Engineer: Here are the two sequences, each numbered sequentially from its own first residue.
Target, the DNA-binding domain of LexA from Paenibacillus: MDNKTLTRRQYEVLEFIKAFISKYGYSPTVREISEHMGYSSASTAFSIVEALVKKGCVRKNRGPRTIHVV
Starting binder, a nanobody: QVQLQESGGGLVQAGGSLRLSCAASGSTSGLDSYGWYRQAPGKQRELVAVIFPTFIKYADSVKGRFTISRDNAKNTVYLQMDSLRPEDTAVYYCNARTLGRRAASYWGQGTQVTVSS

Folding the sequences together gives this model.
């Protein structure tokens, strides 16, 4: 997946997830993504993560802290 | 432990510019983000700008006029404020954060910015 197929928000969220996992060794939660990206609701962050899953940039499981970068 | 010290506030005429500085000291290598917040009398503290490793976010009211930047060699973050308006009058606070399970937030004591018409 190259960056030309991601929206600006999708790119920013992906880069945040990468940086977070690189530093802490575990996934951010959707709430952490929403809060630190400055979104007004967690549903915005959830939709962006789901779009990243559909585009093959990340995988996730049910439950918190389950996002992995592909 | 992180300590933040703001400087650069003052009185400026509308249309003018100011540059705020925030010097960070202590255990700064673990910080994830820096930000600037402001609080006018009788109002809630509001986000002005935040800088993360991979992106910058601004409040809509300051986009195009304010620029946040960082000098890693000096452990200092800046807020360049151009085209100032009377409604920008507030105490400006520097903020730094660590993320994750042991998230922490650190605040400076604030610097007054007064914009006269």
Which part of the target matters here?

Analyst: A mostly helical patch. Its helices supply R8, E12, E15, F16, A19, F20, K23, Y24, E32, E35, H36 and M37, and its loops add Y26, G38 and R65. So a greasy, aromatic strip sits among acidic and basic residues. Every pose and verdict we discuss is a structure prediction model's opinion of the interface, not a laboratory measurement. By "the parent sequence" I mean the best design so far, which each mutant is built on and compared with.

Engineer: The first mutant is D32P/F52W/L99Y, one change in each of the three binding loops, CDR1, CDR2 and CDR3. What do the old residues touch?

Analyst: That can't be said, because the model finds no dependable pose for the starting binder. The mutant scores below it and has no dependable pose either, so there are no contacts to explain the drop. The parent sequence stays as it is.

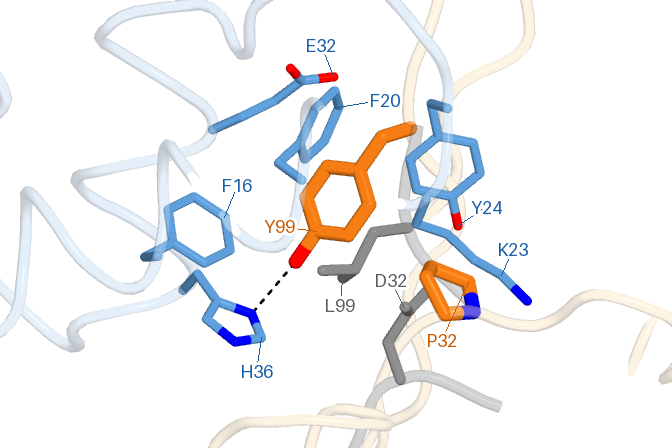
Close-up of L99Y and D32P, old side chains gray, new ones orange, and the target's F16, F20, K23, Y24, E32 and H36 blue. These views use one predicted model apiece and draw its polar contacts as dashes; the text counts only contacts that most of the models share.

Engineer: Next is D32N/F52D/T98A, on the same parent sequence. D32N removes a charge and F52D adds one.

Analyst: The old contacts are still unknown. This combination is predicted to be harmful too, and again no reliable pose appears. An acid in place of an aromatic ring may suit a greasy patch poorly, but that is only an inference. None of the three changes is kept.

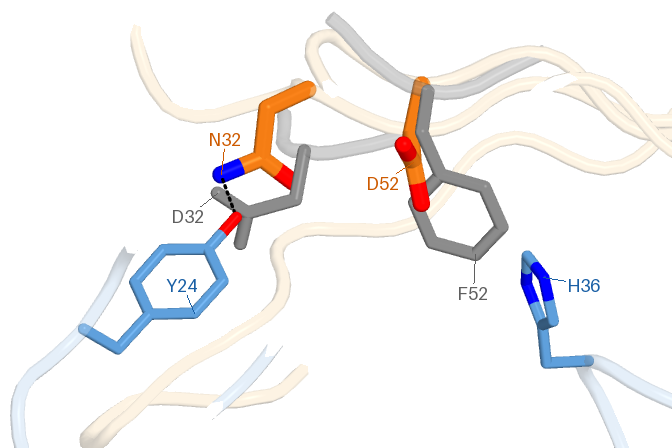
Close-up of D32N and F52D near the target's Y24 and H36, with the old binder laid onto the new pose.

Engineer: Now G30F in CDR1 with F55L and K57N in CDR2.

Analyst: The old residues have no trustworthy contacts to list. This mutant scores far above the parent sequence, and a confident pose appears. L55 packs against the target's E15, F16 and A19. The N57 side chain hydrogen-bonds to the backbone of H36 and M37 and also packs on M37, while F30 makes no lasting contact. A nonpolar leucine and a compact polar asparagine plausibly suit those spots, though the three changes can't be separated. All three carry forward.

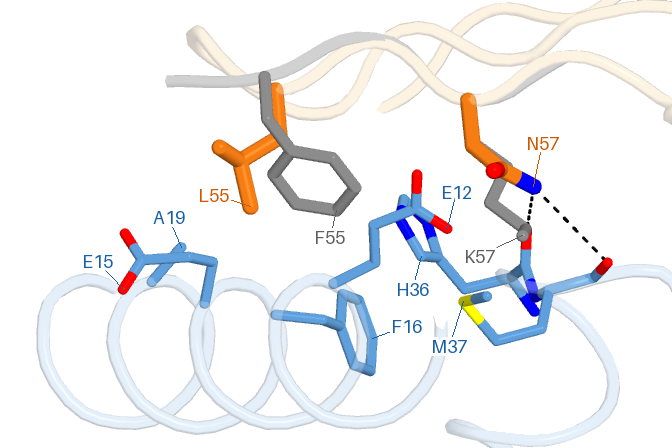
Close-up of F55L and K57N with the target's E12, E15, F16, A19, H36 and M37, the old binder laid onto the new pose.

Engineer: On that new parent sequence, R101F in CDR3 is a single change. What is R101 doing?

Analyst: Its backbone hydrogen-bonds to the target's Y26 and its side chain packs there, although its positive charge lies close to R65, which is also positive. The change is predicted to be very harmful, and the confident pose is gone. Phenylalanine removes the like-charge clash and could in principle pack on a tyrosine, so the contacts don't explain the size of the loss. R101 stays.

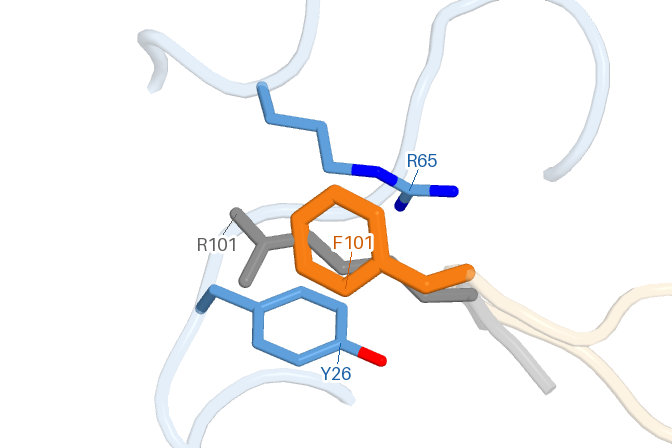
Close-up of R101F with the target's Y26 and R65.

Engineer: What about L55F/R101F/R102G?

Analyst: L55 packs on the target's E15, F16 and A19, R101 contacts Y26 as before, and R102 has no steady partner. The mutant scores far below the parent sequence, with no believable docking. R101F is already harmful alone, which may be enough to account for this, so the mutant says little about L55F or R102G. Nothing is kept.

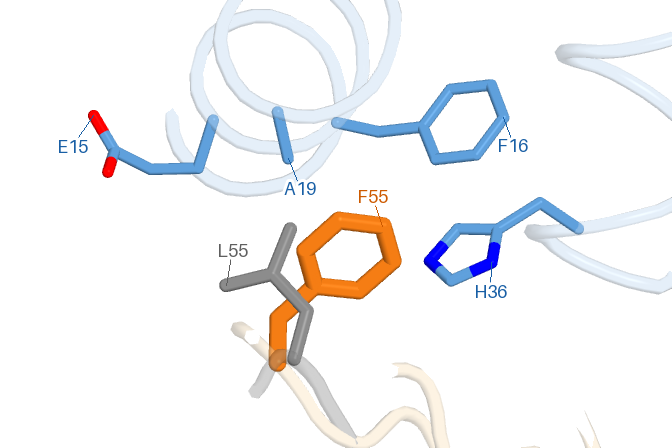
Close-up of L55F with the target's E15, F16, A19 and H36, the mutant laid onto the parent's pose.

Engineer: Then D32K/F52V/N57S. D32K reverses a charge.

Analyst: D32 forms a salt bridge with the target's K23, hydrogen-bonds to Y24 and packs on both. F52 lies across F16, A19, F20, K23 and Y24, and N57 holds the backbone of H36 and M37. With all three replaced, the score falls far below the parent sequence and the pose dissolves. A lysine facing K23 would probably repel it, but the blame can't be divided among the changes. The parent sequence is unchanged.

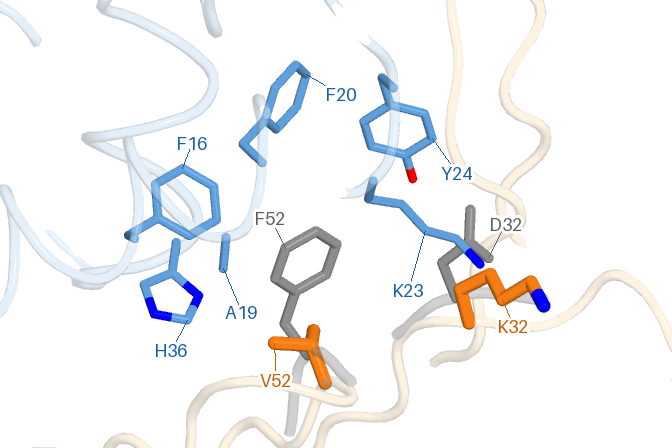
Close-up of F52V and D32K with the target's F16, A19, F20, K23, Y24 and H36, the mutant laid onto the parent's pose.

Engineer: D32S/P53G/L55F gives up that acid altogether and puts phenylalanine back at 55.

Analyst: The old D32 and L55 contacts are those just described, and P53 touches nothing steadily. This mutant scores above the parent sequence, a plain gain. S32 keeps a hydrogen bond to the target's Y24 but loses the salt bridge with K23. F55 packs on E15, F16 and M37, and G53 still has no steady contact. Elsewhere, S33 gains a hydrogen bond to H36 and L99 now packs there, while L99 loses F16, N57 loses its packing on M37, and D60 loses a salt bridge with the target's R9. With gains and losses mixed, the contacts don't settle why it improves. All three changes carry forward.

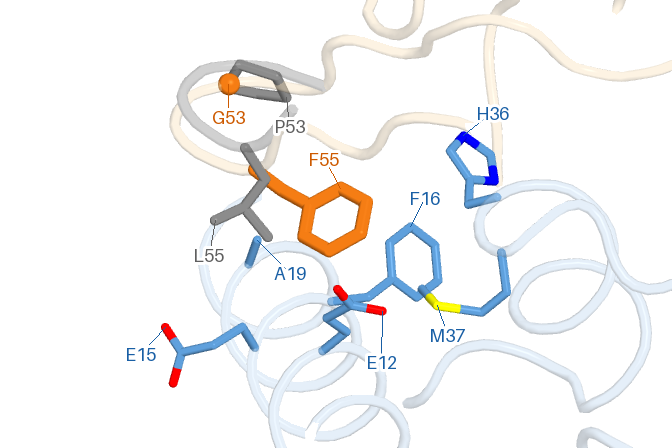
Close-up of L55F and P53G with the target's E12, E15, F16, A19, H36 and M37.

Engineer: From there, S32L/F52Q/L99I.

Analyst: S32 hydrogen-bonds to the target's Y24, F52 spans the strip from F16 to Y24, and L99 packs on F20, Y24 and H36 while its backbone hydrogen-bonds to Y24. The combination is predicted to be very harmful, leaving no pose to trust. Polar glutamine is a likely poor stand-in for F52 among aromatic residues, though the other two changes may contribute. None is adopted.

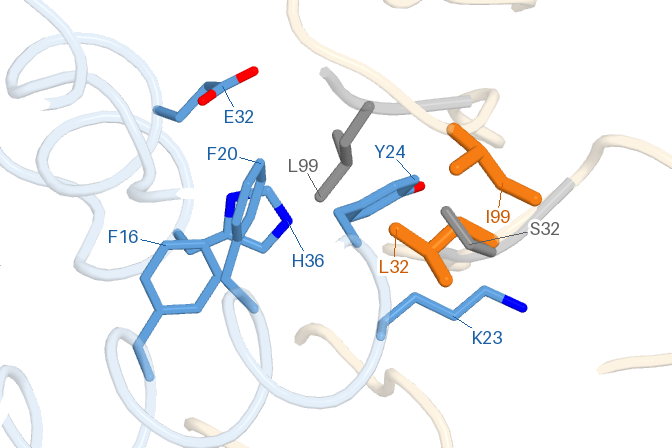
Close-up of L99I and S32L with the target's F16, F20, K23, Y24, E32 and H36, the mutant laid onto the parent's pose.

Engineer: F55W/L99I/R101M swaps in a larger ring at 55. Does it reach further?

Analyst: F55 starts on the target's E15, F16 and M37, and L99 and R101 have the contacts already given. The mutant scores below the parent sequence, but the pose survives. W55 does reach further, adding H36 and a hydrogen bond to the backbone of E12. Against that, I99 loses H36 and its backbone hydrogen bond to Y24, and M101 gives up Y26 for a faint touch on R65. Those losses probably outweigh the tryptophan's gains. The parent sequence stands.

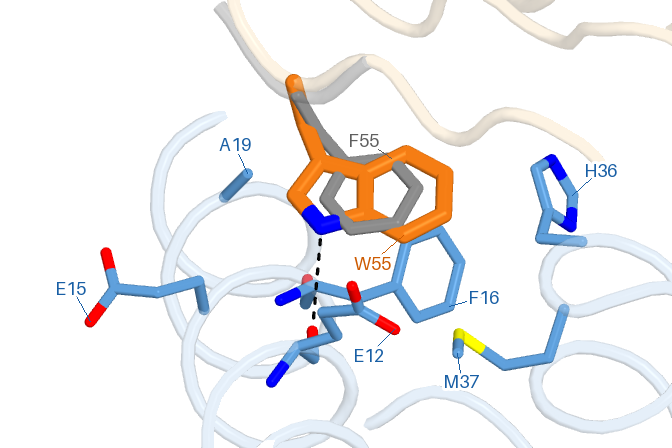
Close-up of F55W with the target's E12, E15, F16, A19, H36 and M37.

Engineer: Next, S32M/R97H/L99S.

Analyst: S32 bonds to the target's Y24, R97 forms a salt bridge with E35, and L99 packs on F20, Y24 and H36. The score drops far below the parent sequence and the pose is lost. Serine is smaller and more polar than leucine, so it likely covers that greasy area poorly, but no single change can be blamed. All three are dropped.

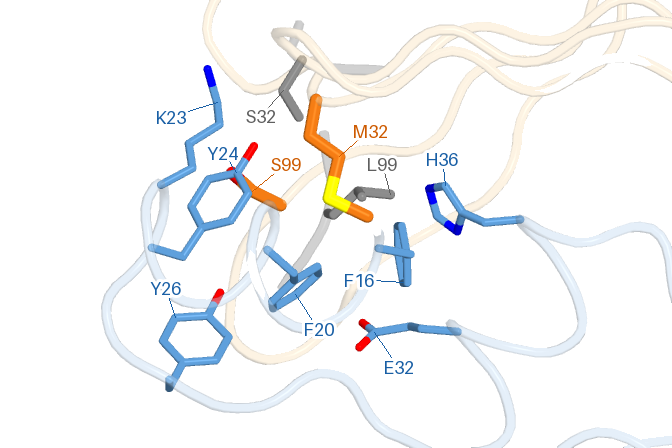
Close-up of L99S and S32M with the target's F16, F20, K23, Y24, Y26, E32 and H36.

Engineer: T98S is a lone change, and a small one.

Analyst: T98 only grazes the target's Y24. The change is predicted to be helpful, a plain gain, and S98 grazes Y24 in the same way. The contacts therefore don't explain the improvement. S98 joins the parent sequence.

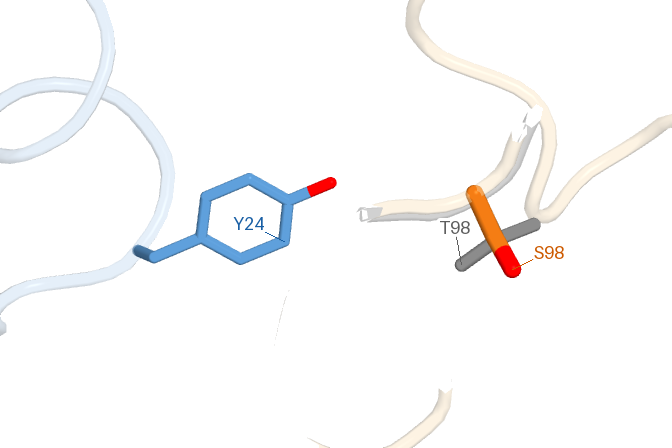
Close-up of T98S with the target's Y24.

Engineer: R97Q/S98G/L99R rewrites three neighbors in CDR3.

Analyst: R97 pairs with the target's E35, S98 brushes Y24, and L99 packs on F20, Y24 and H36. Together the changes are predicted to be very harmful, with no dependable pose. Glutamine is uncharged, so it can't keep the salt bridge to E35, which may be part of the cause. None carries forward.

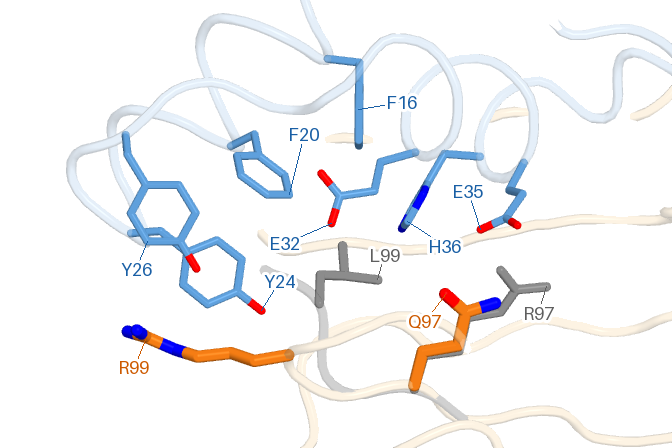
Close-up of L99R and R97Q with the target's F16, F20, Y24, Y26, E32, E35 and H36.

Engineer: S33K, on its own?

Analyst: S33 hydrogen-bonds to the target's H36 and packs on it. This mutant scores far below the parent sequence, and the confident interface disappears. Here the change stands alone, so the loss belongs to it. A long, charged lysine probably doesn't fit where a small serine sits. S33 stays.

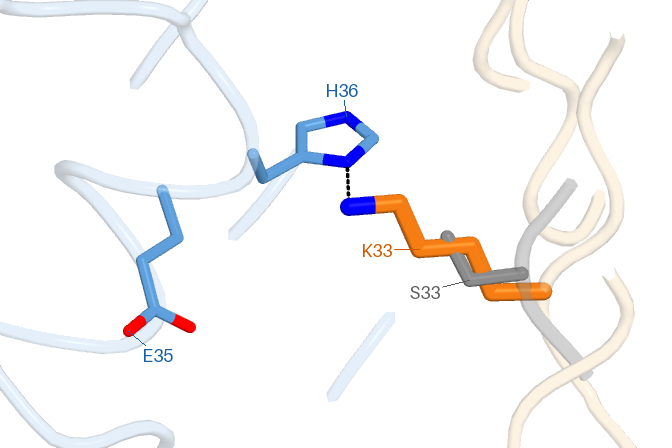
Close-up of S33K with the target's E35 and H36.

Engineer: And S33A/N57H/S98T, which also restores the earlier threonine?

Analyst: S33 has its H36 contacts, the N57 side chain hydrogen-bonds to the backbone of H36, and S98 barely meets Y24. The outcome is a large loss, with no credible pose. Alanine has no polar group to replace serine's hydrogen bond, a plausible contributor, but the three changes remain entangled. The parent sequence is kept.

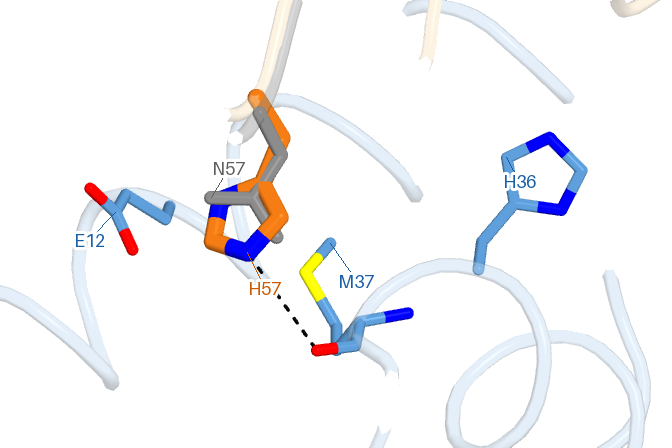
Close-up of N57H with the target's E12, H36 and M37.

Engineer: S33L/F55T/L99F moves bulk around: more at 33 and 99, less at 55.

Analyst: F55 now packs on the target's E12, E15, F16 and M37, and S33 and L99 both meet H36. The mutant scores far below the parent sequence even though a pose remains. L33 still packs on H36 but loses the hydrogen bond. T55 keeps only F16. F99 gains F16 and E32 but loses H36 and its backbone bond to Y24. S32 shifts to packing on K23, and R101 loses its contacts altogether. Threonine is probably too small to cover what F55 covers, though that is one loss among several. Nothing is retained.

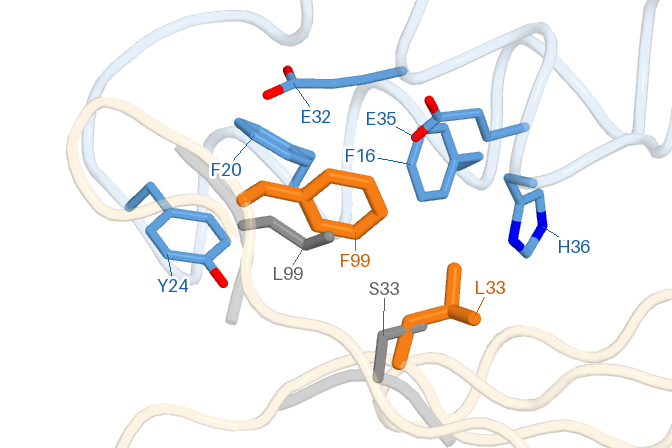
Close-up of L99F and S33L with the target's F16, F20, Y24, E32, E35 and H36.

Engineer: F52V/N57S/G100R brings in G100. What does a glycine contribute?

Analyst: Its backbone hydrogen-bonds to the target's E32 and R65. F52 covers F16, A19, F20, K23 and Y24, and N57 holds the H36 backbone. The combination is predicted to be very harmful, and no clear pose is left. Valine is smaller than phenylalanine and has no ring, so it likely covers less of the strip, but G100R and N57S are untested alone. All three are discarded.

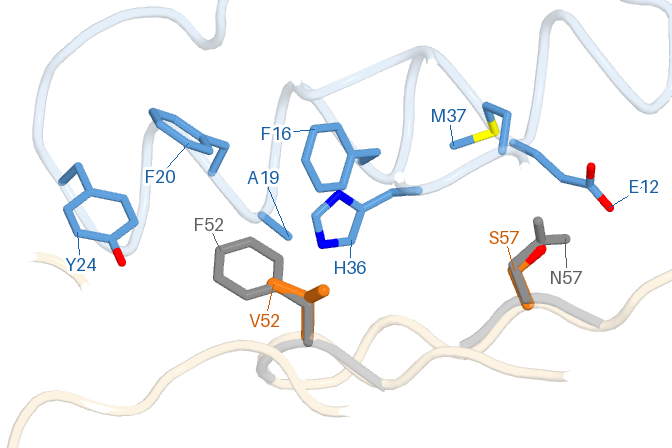
Close-up of F52V and N57S with the target's E12, F16, A19, F20, Y24, H36 and M37, the mutant laid onto the parent's pose.

Engineer: S33Q/N57R/R101I?

Analyst: The old residues contact the target's H36, the H36 backbone and Y26, respectively. The score again lands far below the parent sequence, without a usable pose. Arginine is larger than asparagine and charged, so it may not fit at 57, but the shares can't be assigned. The parent sequence doesn't move.

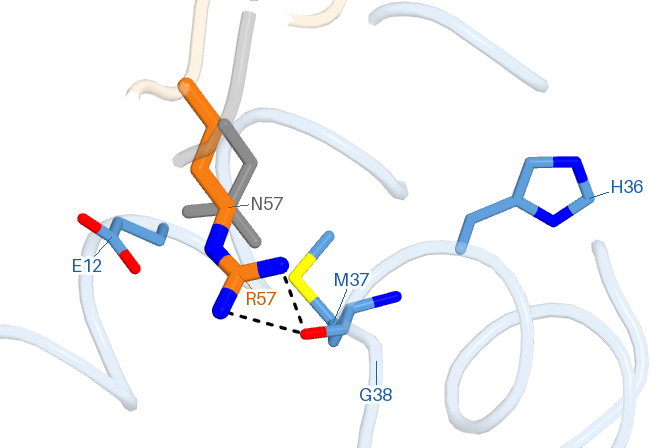
Close-up of N57R with the target's E12, H36, M37 and G38.

Engineer: L99V trims one side chain slightly. What happens?

Analyst: L99 packs on the target's F20, Y24 and H36, with its backbone bonded to Y24. The mutant scores below the parent sequence, a plain loss rather than a collapse. V99 keeps F20, Y24 and the backbone bond but no longer packs on H36. The shorter side chain probably reaches less far. L99 stays.

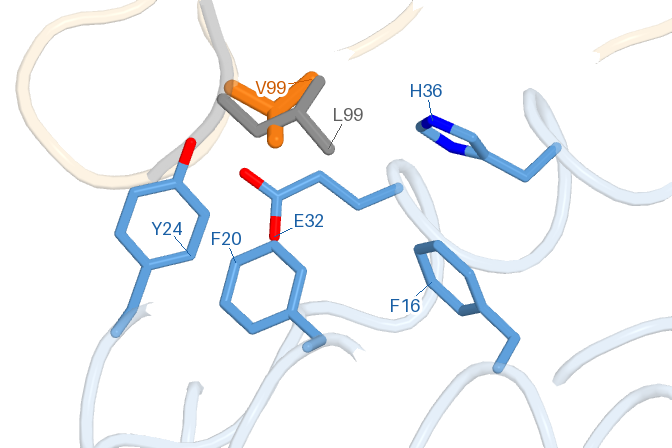
Close-up of L99V with the target's F16, F20, Y24, E32 and H36.

Engineer: And L99Y alone, going larger instead?

Analyst: From the same leucine contacts, the change is predicted to be very harmful. Y99 actually gains the target's F16 and E32 and a hydrogen bond to H36, and it keeps its backbone bond to Y24. But S33 loses both its contacts with H36, and N57 loses its bond to the H36 backbone, while F52 picks up H36. The bulkier ring probably disturbs its neighbors more than its own contacts repay. The change is rejected.

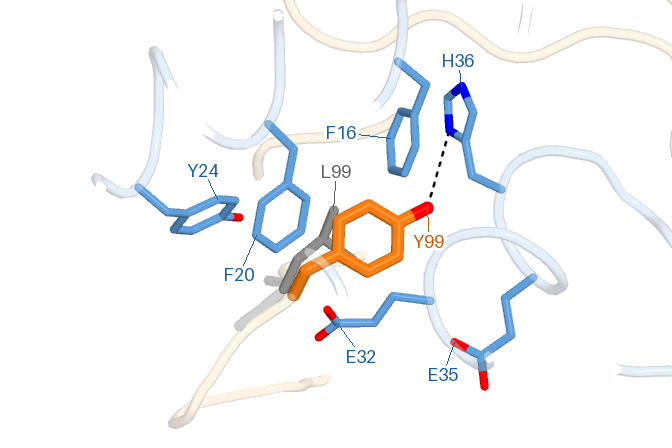
Close-up of L99Y with the target's F16, F20, Y24, E32, E35 and H36.

Engineer: Which design is best overall, then?

Analyst: The T98S mutant. Relative to the start it carries G30F, D32S, P53G, K57N and T98S, with position 55 back to phenylalanine. It scores far above the starting binder and has a confident predicted interface. Whether it really binds is unknown.
Best design: QVQLQESGGGLVQAGGSLRLSCAASGSTSFLSSYGWYRQAPGKQRELVAVIFGTFINYADSVKGRFTISRDNAKNTVYLQMDSLRPEDTAVYYCNARSLGRRAASYWGQGTQVTVSS

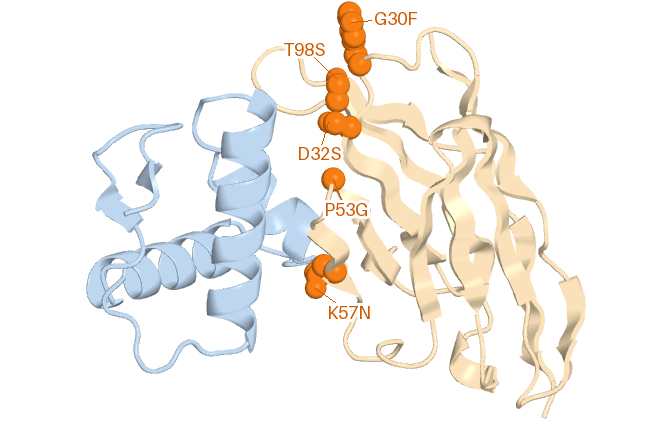
The whole final complex, target pale blue and binder pale orange, with side chains that differ from the start as orange spheres.

Engineer: What does this target want from a binder?

Analyst: The predictions favor a greasy center with polar contacts around it. In the binder, F52 covers the target's F16, A19, F20, K23 and Y24, and every replacement tried there sits in a losing combination. Position 55 wants a sizeable nonpolar side chain: leucine and phenylalanine both appear in improved designs, while threonine and tryptophan appear only in losing mixtures.

Position 99 has the clearest size limit. Leucine is favored, since valine and tyrosine each lose on their own, one smaller and one larger.

Around H36, the predictions favor small and polar: serine at 33, where lysine alone is very harmful, and asparagine at 57, where the evidence comes only from combinations. At 32, serine serves in the best design and aspartate in an earlier one. Lysine, leucine and methionine there appear only in losing groups.

In CDR3, keep R97 opposite the target's E35, G100 beside E32 and R65, and R101 on Y26. Only R101 has single-change support, from R101F, and the contacts don't fully explain it. Serine at 98 is favored over threonine, also without a visible reason.

What to avoid, then, is a long charged side chain at 33, a smaller or larger residue at 99, and phenylalanine at 101. Be wary, too, of judging a change by its own new contacts: Y99 gains several and still scores far below its parent.